# Redesigning a minibinder against an F5/8 type C domain

A protein surface that mixes greasy and polar side chains sets a binder two tasks at once. The binder must shield the nonpolar groups from water, and it must find new partners for any polar groups it buries along the way. The target here, an F5/8 type C domain-containing protein from a marine sediment metagenome, presents such a surface: β-strands carrying both kinds of residue, bordered by loops rich in charge.

Target sequence: MPFDENLVLHDGTTITADISPTSLTRTNGSAVIDLGKTKVSGLYASLFTGEAMAEADDKMQVTIEESAAVASGWQEIARFPEVSAAQRERSLSFITSQRYIRAKIDITDDDGGGDFSLANVNILLGTSPENDVSQV

Starting minibinder, 67 residues: GPPPVEEIDADAASPDELVAVLEAKRAELIREGKDEDNIPMIAFLLREYRRLGQKPILRLAIKNLQR

A model of the two together, with the target as the first chain:
């Protein structure tokens, strides 16, 4: 089973609105990842944010969700700390009871929608912890 | 040396070649004092590649730099 095509939760495409993927095909930089089986443990997600928010009040919440189906039934199983300034790297460990995983991206633009823009956000799925190197 | 990041075909190139291109580009950016956001992005994705061993991570780094 190839893991290489299914490792990228978000590929650096500029985020301008909420993203909740419902397809294995990448849209707006994000896609559902098919683990190929249920009850997978030892999973990690890595979040890199490379650019500062355009406004001080802009915020982004990245949530790891699971589902038994690609298009529906998504439920939160873990979440990153809220991003409110440029933070370089964070990681999460989690397990899932379901076959499908996604990163749900929710933005807050307190000055009115349409102004949020955050490039160079990379989110990866992996099977090993990275917490000893991610704080630079 | 390795080809420029702007010219590499990330789908056709070997992982070793992509690593060399990315390391050369990171070193170039550091020497020039340019593009502070891409220096840590390359470092992050190279570290993830070394941890996970998956070529799509390298392809992602190349795509980010070509974007």
């Amino acid at each position: 089973m190839p893991f290489d095509e299914n490792l990228v939760l978000h590929d650096g495409t500029t985020i301008t609105a909420d993203i909740s993927p419902t397809s294995l095909t990448r849209t707006n930089g994000s896609a559902v990842i098919d683990l190929g089986k249920t009850k997978v443990s030892g999973l990690y997600a890595s979040l890199f944010t490379g650019e500062a928010m355009a406004e001080a009040d802009d915020k982004m919440q990245v949530t790891i969700e699971e589902s038994a189906a690609v298009a529906s039934g998504w439920q939160e199983i873990a979440r990153f700390p809220e991003v409110s300034a440029a933070q370089r790297e964070r990681s999460l460990s989690f397990i899932t009871s379901q076959r499908y995983i996604r990163a749900k991206i929710d933005i807050t633009d307190d000055d009115g929608g349409g102004d949020f823009s955050l490039a160079n956000v990379n989110i990866l799925l992996g099977t090993s912890p990275e917490n000893d190197v991610s704080q630079v | 040396g390795p080809p420029p990041v702007e010219e590499i075909d990330a789908d056709a190139a070997s992982p070793d070649e992509l690593v060399a291109v990315l390391e050369a580009k990171r070193a170039e950016l550091i020497r020039e004092g340019k593009d502070e956001d891409n220096i840590p992005m390359i470092a992050f994705l190279l570290r993830e590649y070394r941890r996970l061993g998956q070529k799509p991570i390298l392809r992602l780094a190349i795509k980010n730099l070509q974007r």

All structures and outcomes here are computed, with no laboratory measurement behind them.

The binder meets the target mainly through helices 2 and 3. Helix 2 lies across the strands, over the target's Ser46, Phe48 and Leu124, and forms salt bridges with its Arg88 and Glu89. Helix 3 faces the target loop running from Asp4 to Asp11. Each step mutates the baseline, meaning the best design so far, and is judged against it. All mutations are in the binder.

1. P56I replaces a proline in helix 3 that rests against the target's Asp4. In the prediction, the change seems to help. Ile56 keeps that contact and also reaches the target's Glu5 and Val8. A larger nonpolar side chain may cover the loop better, and removing proline may also steady the helix. P56I enters the baseline.

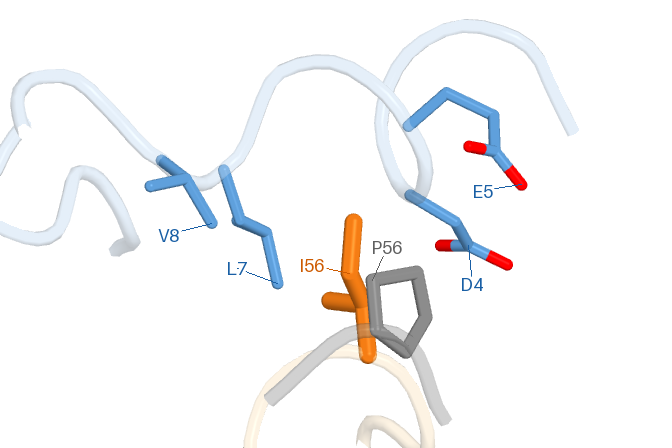
P56I beside target Asp4, Glu5, Leu7 and Val8, with the old side chain in gray, the new one in orange and the target's residues in blue. These views use one predicted model apiece and draw its polar contacts as dashes; the discussion ignores those that don't recur across predictions.

2. L52Q puts an amide in place of a helix 2 leucine that lies against the target's Gly126. Following this mutation, the binder is expected to bind more tightly. Gln52 forms a hydrogen bond with the target's Tyr44, although the binder's Arg51 loses its hydrogen bond to the backbone of target Thr127. This spot probably suits a side chain that can pair with the tyrosine hydroxyl. L52Q is carried forward.

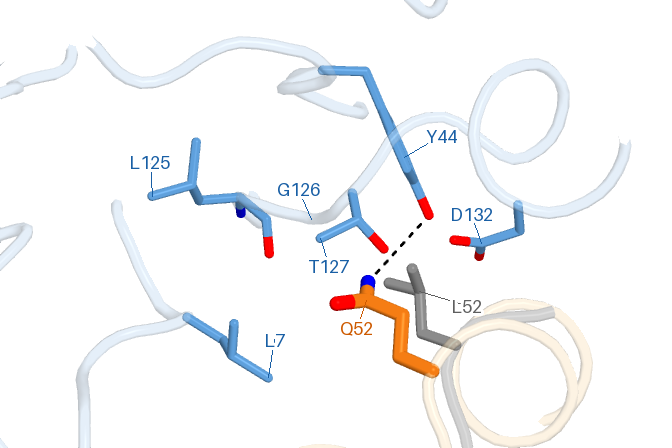
L52Q, with nearby target residues including Tyr44, Gly126 and Thr127.

3. L45Q/R51K/I56L alters both interface helices. In the baseline, Leu45 contacts the target's Leu124, Arg51 grazes its Tyr44 and Ser46, and Ile56 touches its Asp4, Glu5, Leu7 and Val8. In comparison to the baseline, this variant shows a large loss of predicted affinity. It cannot be placed reliably on the target, so its contacts are unknown. A polar glutamine facing the target's leucine is a plausible cause, but this step cannot separate the three mutations. The baseline stands.

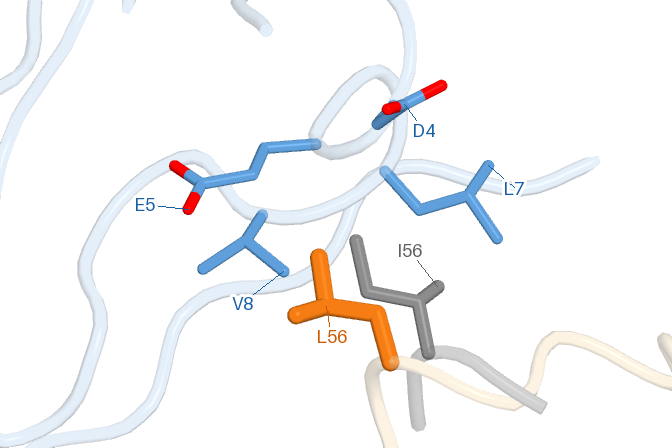
I56L near target Asp4, Glu5, Leu7 and Val8, with the variant laid onto the earlier design's pose.

4. E48L/Q52M/I56L again changes Ile56 at the target loop, along with two polar residues of helix 2. Of these, Glu48 hydrogen-bonds to the target's Tyr44 and Ser46 and leans on its Leu124, while Gln52 bonds to the same tyrosine. If these mutations are made, the binder is predicted to bind far worse. No dependable binding arrangement emerges. Leucine and methionine are poor partners for hydroxyl groups, which may explain the loss, though no single mutation can be blamed. The set is discarded.

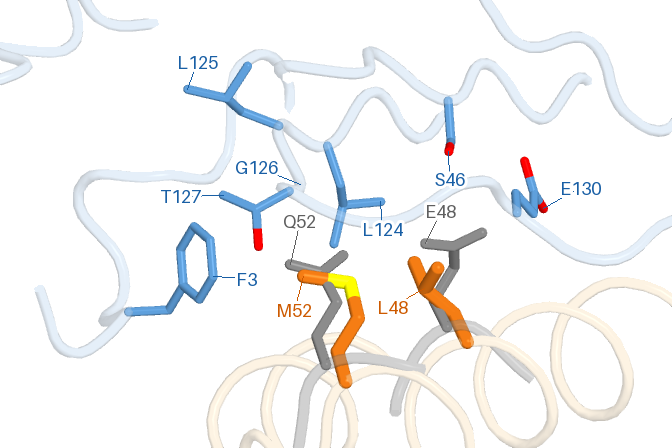
Q52M and E48L, with target residues including Ser46, Leu124, Gly126 and Thr127.

5. I56L, now made alone, moves the branch point of the side chain that touches the target's Asp4, Glu5, Leu7 and Val8. The variant is predicted to leave the binder about as able to bind as before. Leu56 retains only the contacts with target Asp4 and Leu7, suggesting that the precise fit against this loop matters little. The losses in steps 3 and 4 therefore probably stem from the other mutations. Ile56 stays.

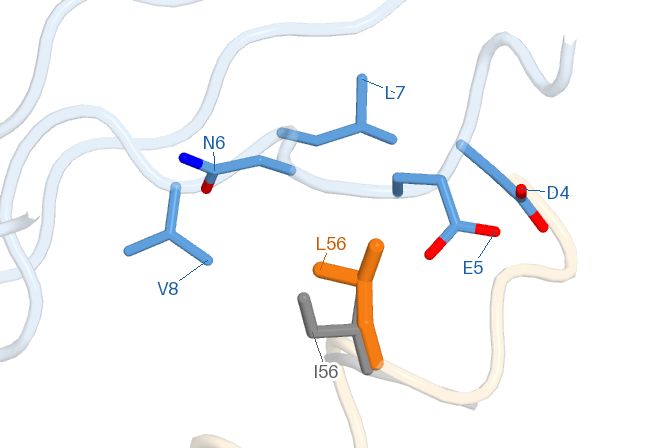
I56L beside the target loop from Asp4 to Val8.

6. E36Y exchanges a glutamate in helix 2, which has no lasting contact with the target, for an aromatic residue. Following E36Y, the modelled complex is far less stable. The variant has no well-defined position on the target, and the baseline's contacts do not explain why. Glu36 is retained.

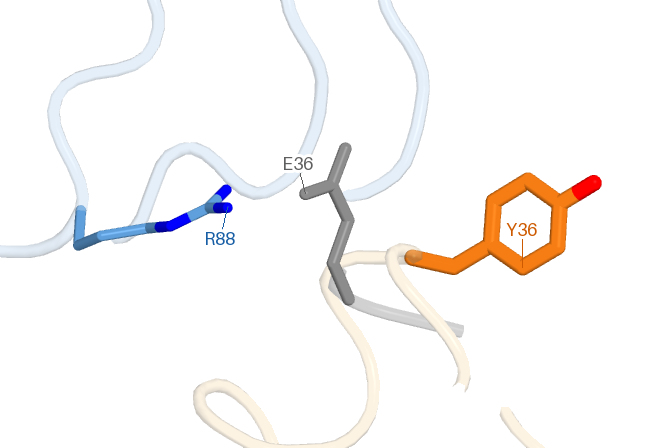
E36Y near target Arg88, with the variant superimposed on the earlier design's pose.

7. R51Y replaces a helix 2 arginine that only brushes the target's Tyr44 and Ser46. The change seems to hurt predicted binding. Tyr51 settles against the target's Tyr44 and Ser128, so closer contact does not guarantee a gain. One possibility is that a flexible, positive side chain suits this acidic target better than a rigid ring. The mutation is dropped.

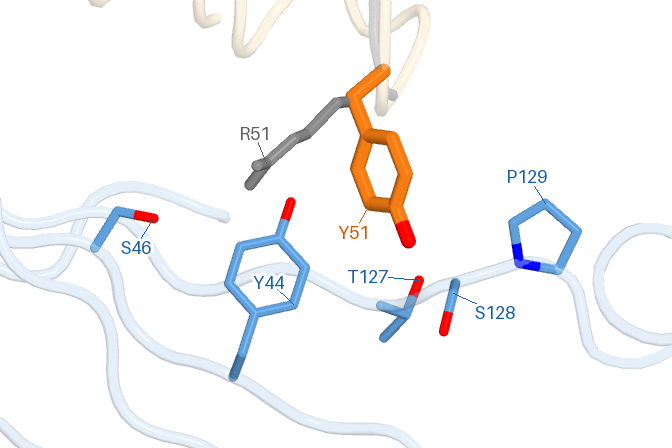
R51Y among target Tyr44, Ser46, Thr127, Ser128 and Pro129.

8. L45Y introduces a ring and a hydroxyl where the binder's leucine meets the target's Leu124. Following this mutation, the binder is expected to bind much less tightly. Tyr45 lies against the target's Asn122 and hydrogen-bonds to it, but the contact with Leu124 is gone. The new bond apparently fails to repay the lost nonpolar packing or the cost of fitting a hydroxyl into the interface. The baseline is unchanged.

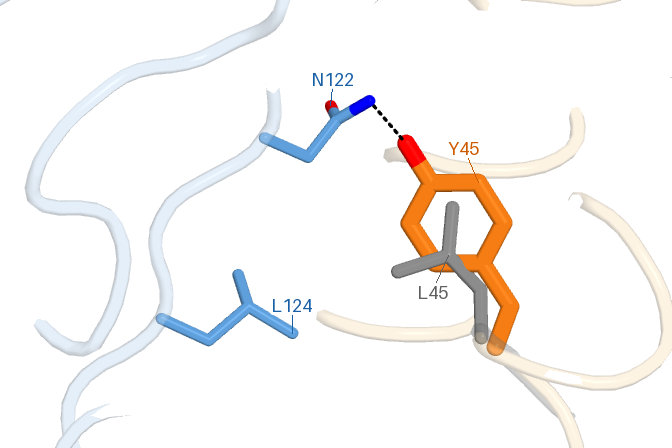
L45Y beside target Asn122 and Leu124.

9. L45R puts a long, charged side chain at the same position, opposite the target's Leu124. Compared with the baseline, the binder carrying L45R shows a steep fall in computed affinity. No trustworthy model of the complex results. Stripping water from a charge is costly, and a neighboring leucine offers nothing in return, which is the likely difficulty. L45R is set aside.

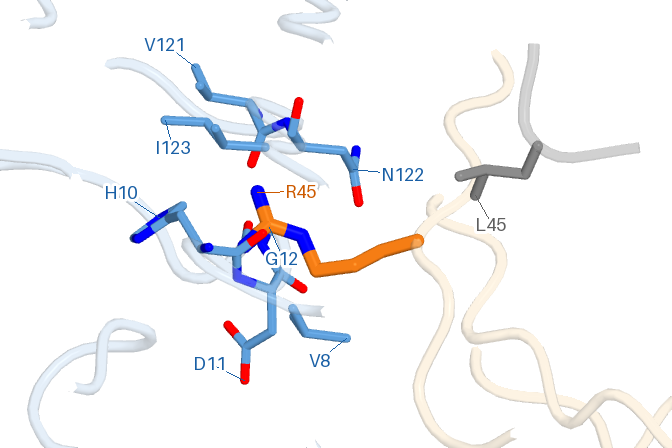
L45R laid onto the earlier design's pose, with target residues including Val8, Asp11 and Asn122.

10. I57V removes one carbon from a helix 3 side chain that touches the target's Leu7 and Leu124. If this mutation is made, the binder is predicted to bind worse. Val57 still meets target Leu124 but no longer reaches Leu7. The extra length of isoleucine probably helps fill the space between loop and strand. Ile57 is kept.

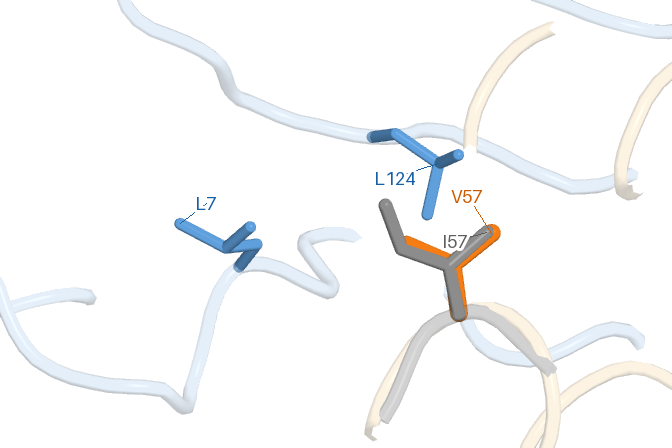
I57V with target Leu7 and Leu124.

11. L60I changes the shape, but not the size, of a helix 3 residue resting on the target's Val8 and Asp11. The variant is expected to leave the binder far less able to bind. Ile60 contacts only target Val8. Isoleucine branches next to the backbone, which limits its orientations in a helix and may keep it from covering the loop as leucine does. Leu60 remains.

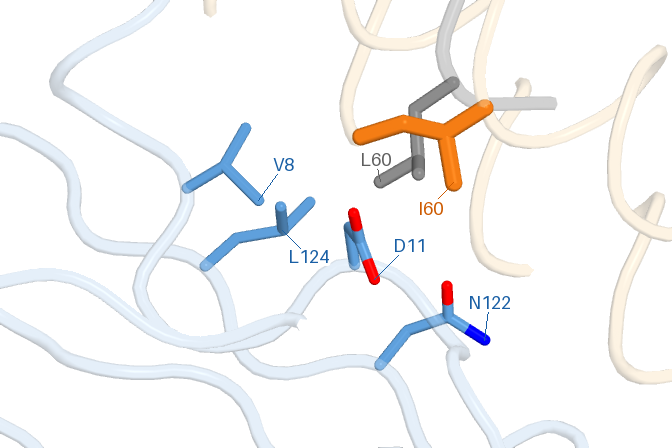
L60I near target Val8, Asp11, Asn122 and Leu124.

12. Q66R adds a positive charge near the end of helix 3, where the glutamine makes no persistent contact with the target. Following Q66R, the complex is predicted to be more stable. Arg66 makes no persistent contact either, so direct interactions do not account for the gain. Long-range attraction to the negatively charged target is one possible cause. Q66R joins the baseline.

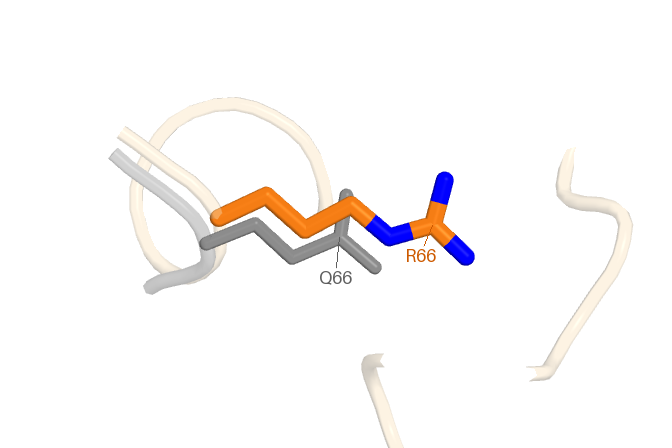
Q66R, with no target residue close enough to be drawn.

13. L45F enlarges a leucine that, in the current baseline, only skims the target's Asn122 and Leu124. The change seems to do little to predicted binding. Phe45 sits against both residues, and the binder's Asn64 gains a hydrogen bond to the backbone of target Asp11, while binder Ile57 loses touch with target Leu124. These shifts may cancel. Set beside step 8, the result suggests that tyrosine's hydroxyl is more troublesome than its ring. The baseline keeps its leucine.

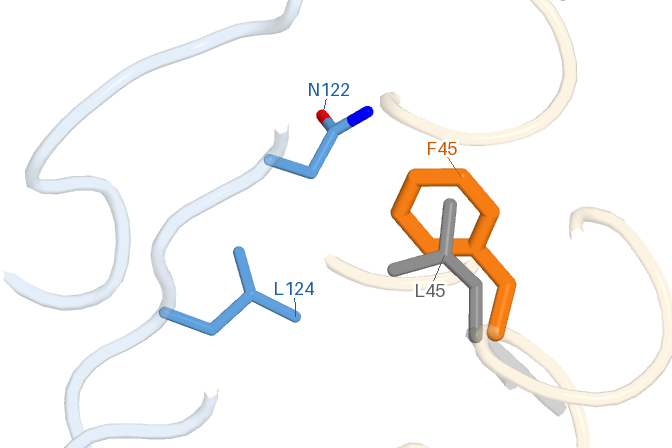
L45F beside target Asn122 and Leu124.

14. R26K swaps one basic residue for another in helix 1, at a position with no regular target contact. Following this mutation, the binder is expected to bind about as tightly as the baseline. Lys26 also stays clear of the target and preserves the charge, which probably explains the neutral result. It is not adopted.

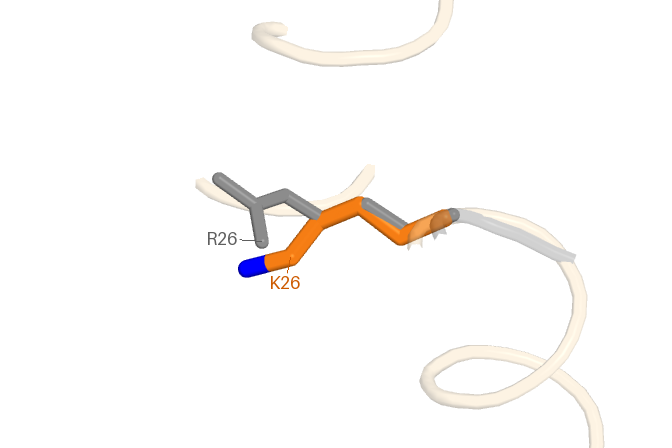
R26K, with no target residue near enough to appear.

15. F44L removes a ring from helix 2 that contacts the target's Ser46, Phe48 and Glu89. In comparison to the baseline, the binder carrying F44L shows a large drop in predicted affinity. Its placement is too uncertain to assign contacts. Since leucine is also nonpolar, the likely requirement is phenylalanine's broad, flat surface next to the target's own aromatic ring. Phe44 stays.

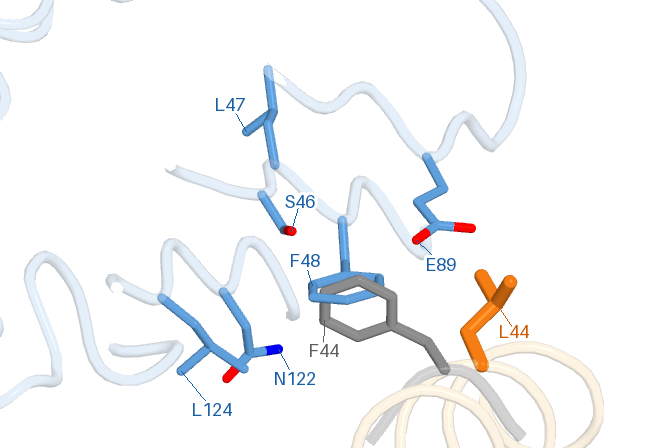
F44L, with target residues including Ser46, Phe48, Glu89 and Leu124.

16. M41H substitutes a polar ring for a flexible helix 2 side chain lying on the target's Phe48 and Asn120. If M41H is made, the binder is expected to bind worse. His41 keeps those contacts and hydrogen-bonds to the target's Asn122, which binder Leu60 now touches too. However, binder Ile57 parts from target Leu7 and Leu124. The stiffer side chain may shift the binder enough to spoil nonpolar packing elsewhere. Met41 is retained.

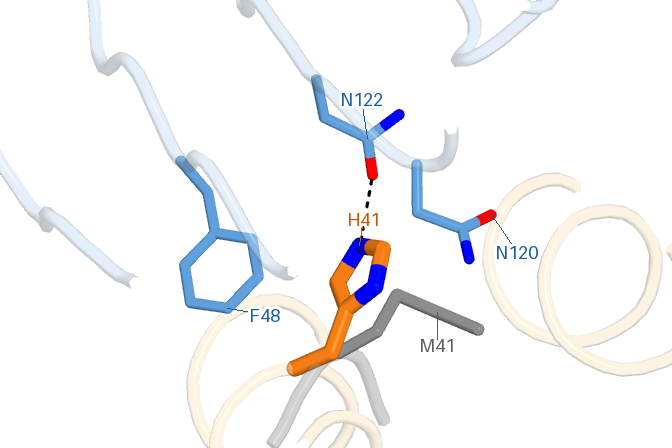
M41H with target Phe48, Asn120 and Asn122.

17. Q52G deletes a binder side chain that hydrogen-bonds to the target's Tyr44. The variant is predicted to leave the binder less able to bind. Gly52 has no sustained target contact, and binder Ile57 loses its contact with target Leu7. Together with step 2, this supports a role for the amide, although glycine may also loosen the helix. Gln52 remains.

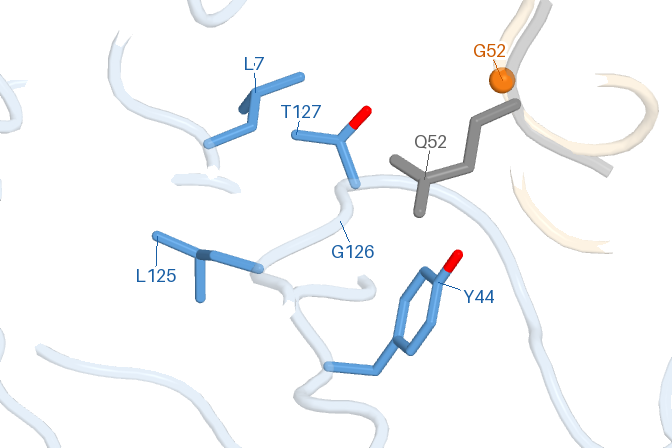
Q52G near target Leu7, Tyr44, Leu125, Gly126 and Thr127.

18. P40A/L45F/Q54S changes helix 2 and the loop after it. In the baseline, Pro40 rests on the target's Phe48 and Arg88, Leu45 lightly touches its Asn122 and Leu124, and Gln54 contacts its Leu7. Following these mutations, the modelled complex is more stable. Ala40 keeps proline's partners, Phe45 lies more fully against leucine's, and Ser54 only grazes target Leu7. The binder's Gln52 gains contact with target Gly126 and a hydrogen bond to the backbone of Thr127, while binder Asn64 bonds to the backbone of target Asp11. The binder's Asp37 also separates from target Glu51, probably easing repulsion between like charges. L45F alone is neutral in step 13, so the gain presumably needs at least one of the other mutations. All three are carried forward.

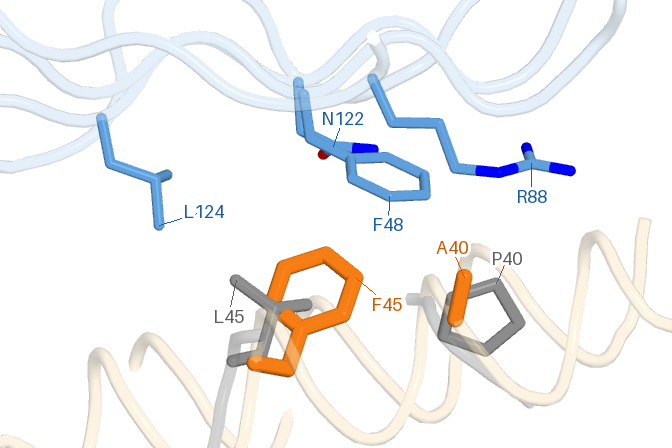
P40A and L45F with target Phe48, Arg88, Asn122 and Leu124.

19. F45M replaces the ring lying on the target's Asn122 and Leu124 with a flexible nonpolar chain. In the prediction, the change seems to make little difference. Met45 touches only target Asn122. The binder's Asn38 gains a hydrogen bond to target Asn120, while binder Asn64 loses its bond to the backbone of target Asp11. Position 45 appears to accept several nonpolar shapes, even without direct contact with target Leu124. Phe45 stays.

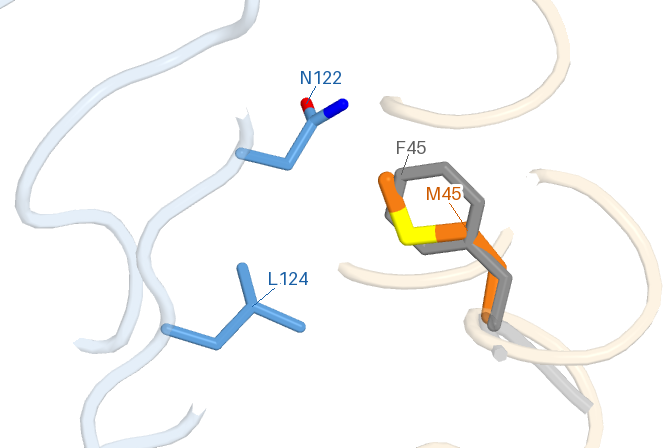
F45M beside target Asn122 and Leu124.

The best design is the one from step 18, carrying P40A/L45F/L52Q/Q54S/P56I/Q66R. It is predicted to bind far better than the starting design, and its interface is modelled with confidence.

Final sequence: GPPPVEEIDADAASPDELVAVLEAKRAELIREGKDEDNIAMIAFFLREYRRQGSKIILRLAIKNLRR

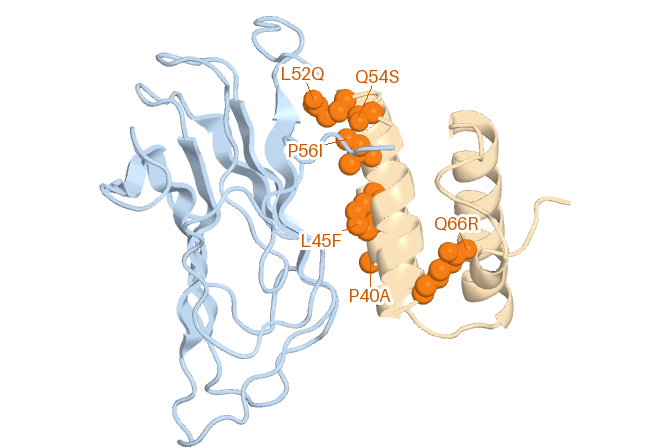
The whole final complex, with the target in pale blue, the binder in pale orange and the side chains that differ from the start as orange spheres.

Against this target, the predictions favor a nonpolar center on helix 2, covering the target's Phe48 and Leu124. In the binder, that means an aromatic ring at position 44, methionine at 41, and leucine, phenylalanine or methionine at 45. On helix 3, they favor the particular shapes of Ile57 and Leu60, while position 56 accepts isoleucine or leucine in place of proline.

Around that center, the predictions favor matched polar groups. The binder's Gln52 and Glu48 pair with target Tyr44, and Glu48 also with target Ser46. In the final model, binder Asp37 and Arg47 form salt bridges with target Arg88 and Glu89, and binder Asn64 and Arg67 engage target Asp11, although these four positions are untested. The binder's Arg66 and Glu36 are preferred without any lasting contact, and Ala40 and Ser54 are supported only in combination with Phe45.

The changes to avoid, by the same predictions, are polar or charged groups at binder positions 41 and 45, tyrosine at 36 or 51, smaller side chains at 44, 52 and 57, and branching next to the backbone at 60.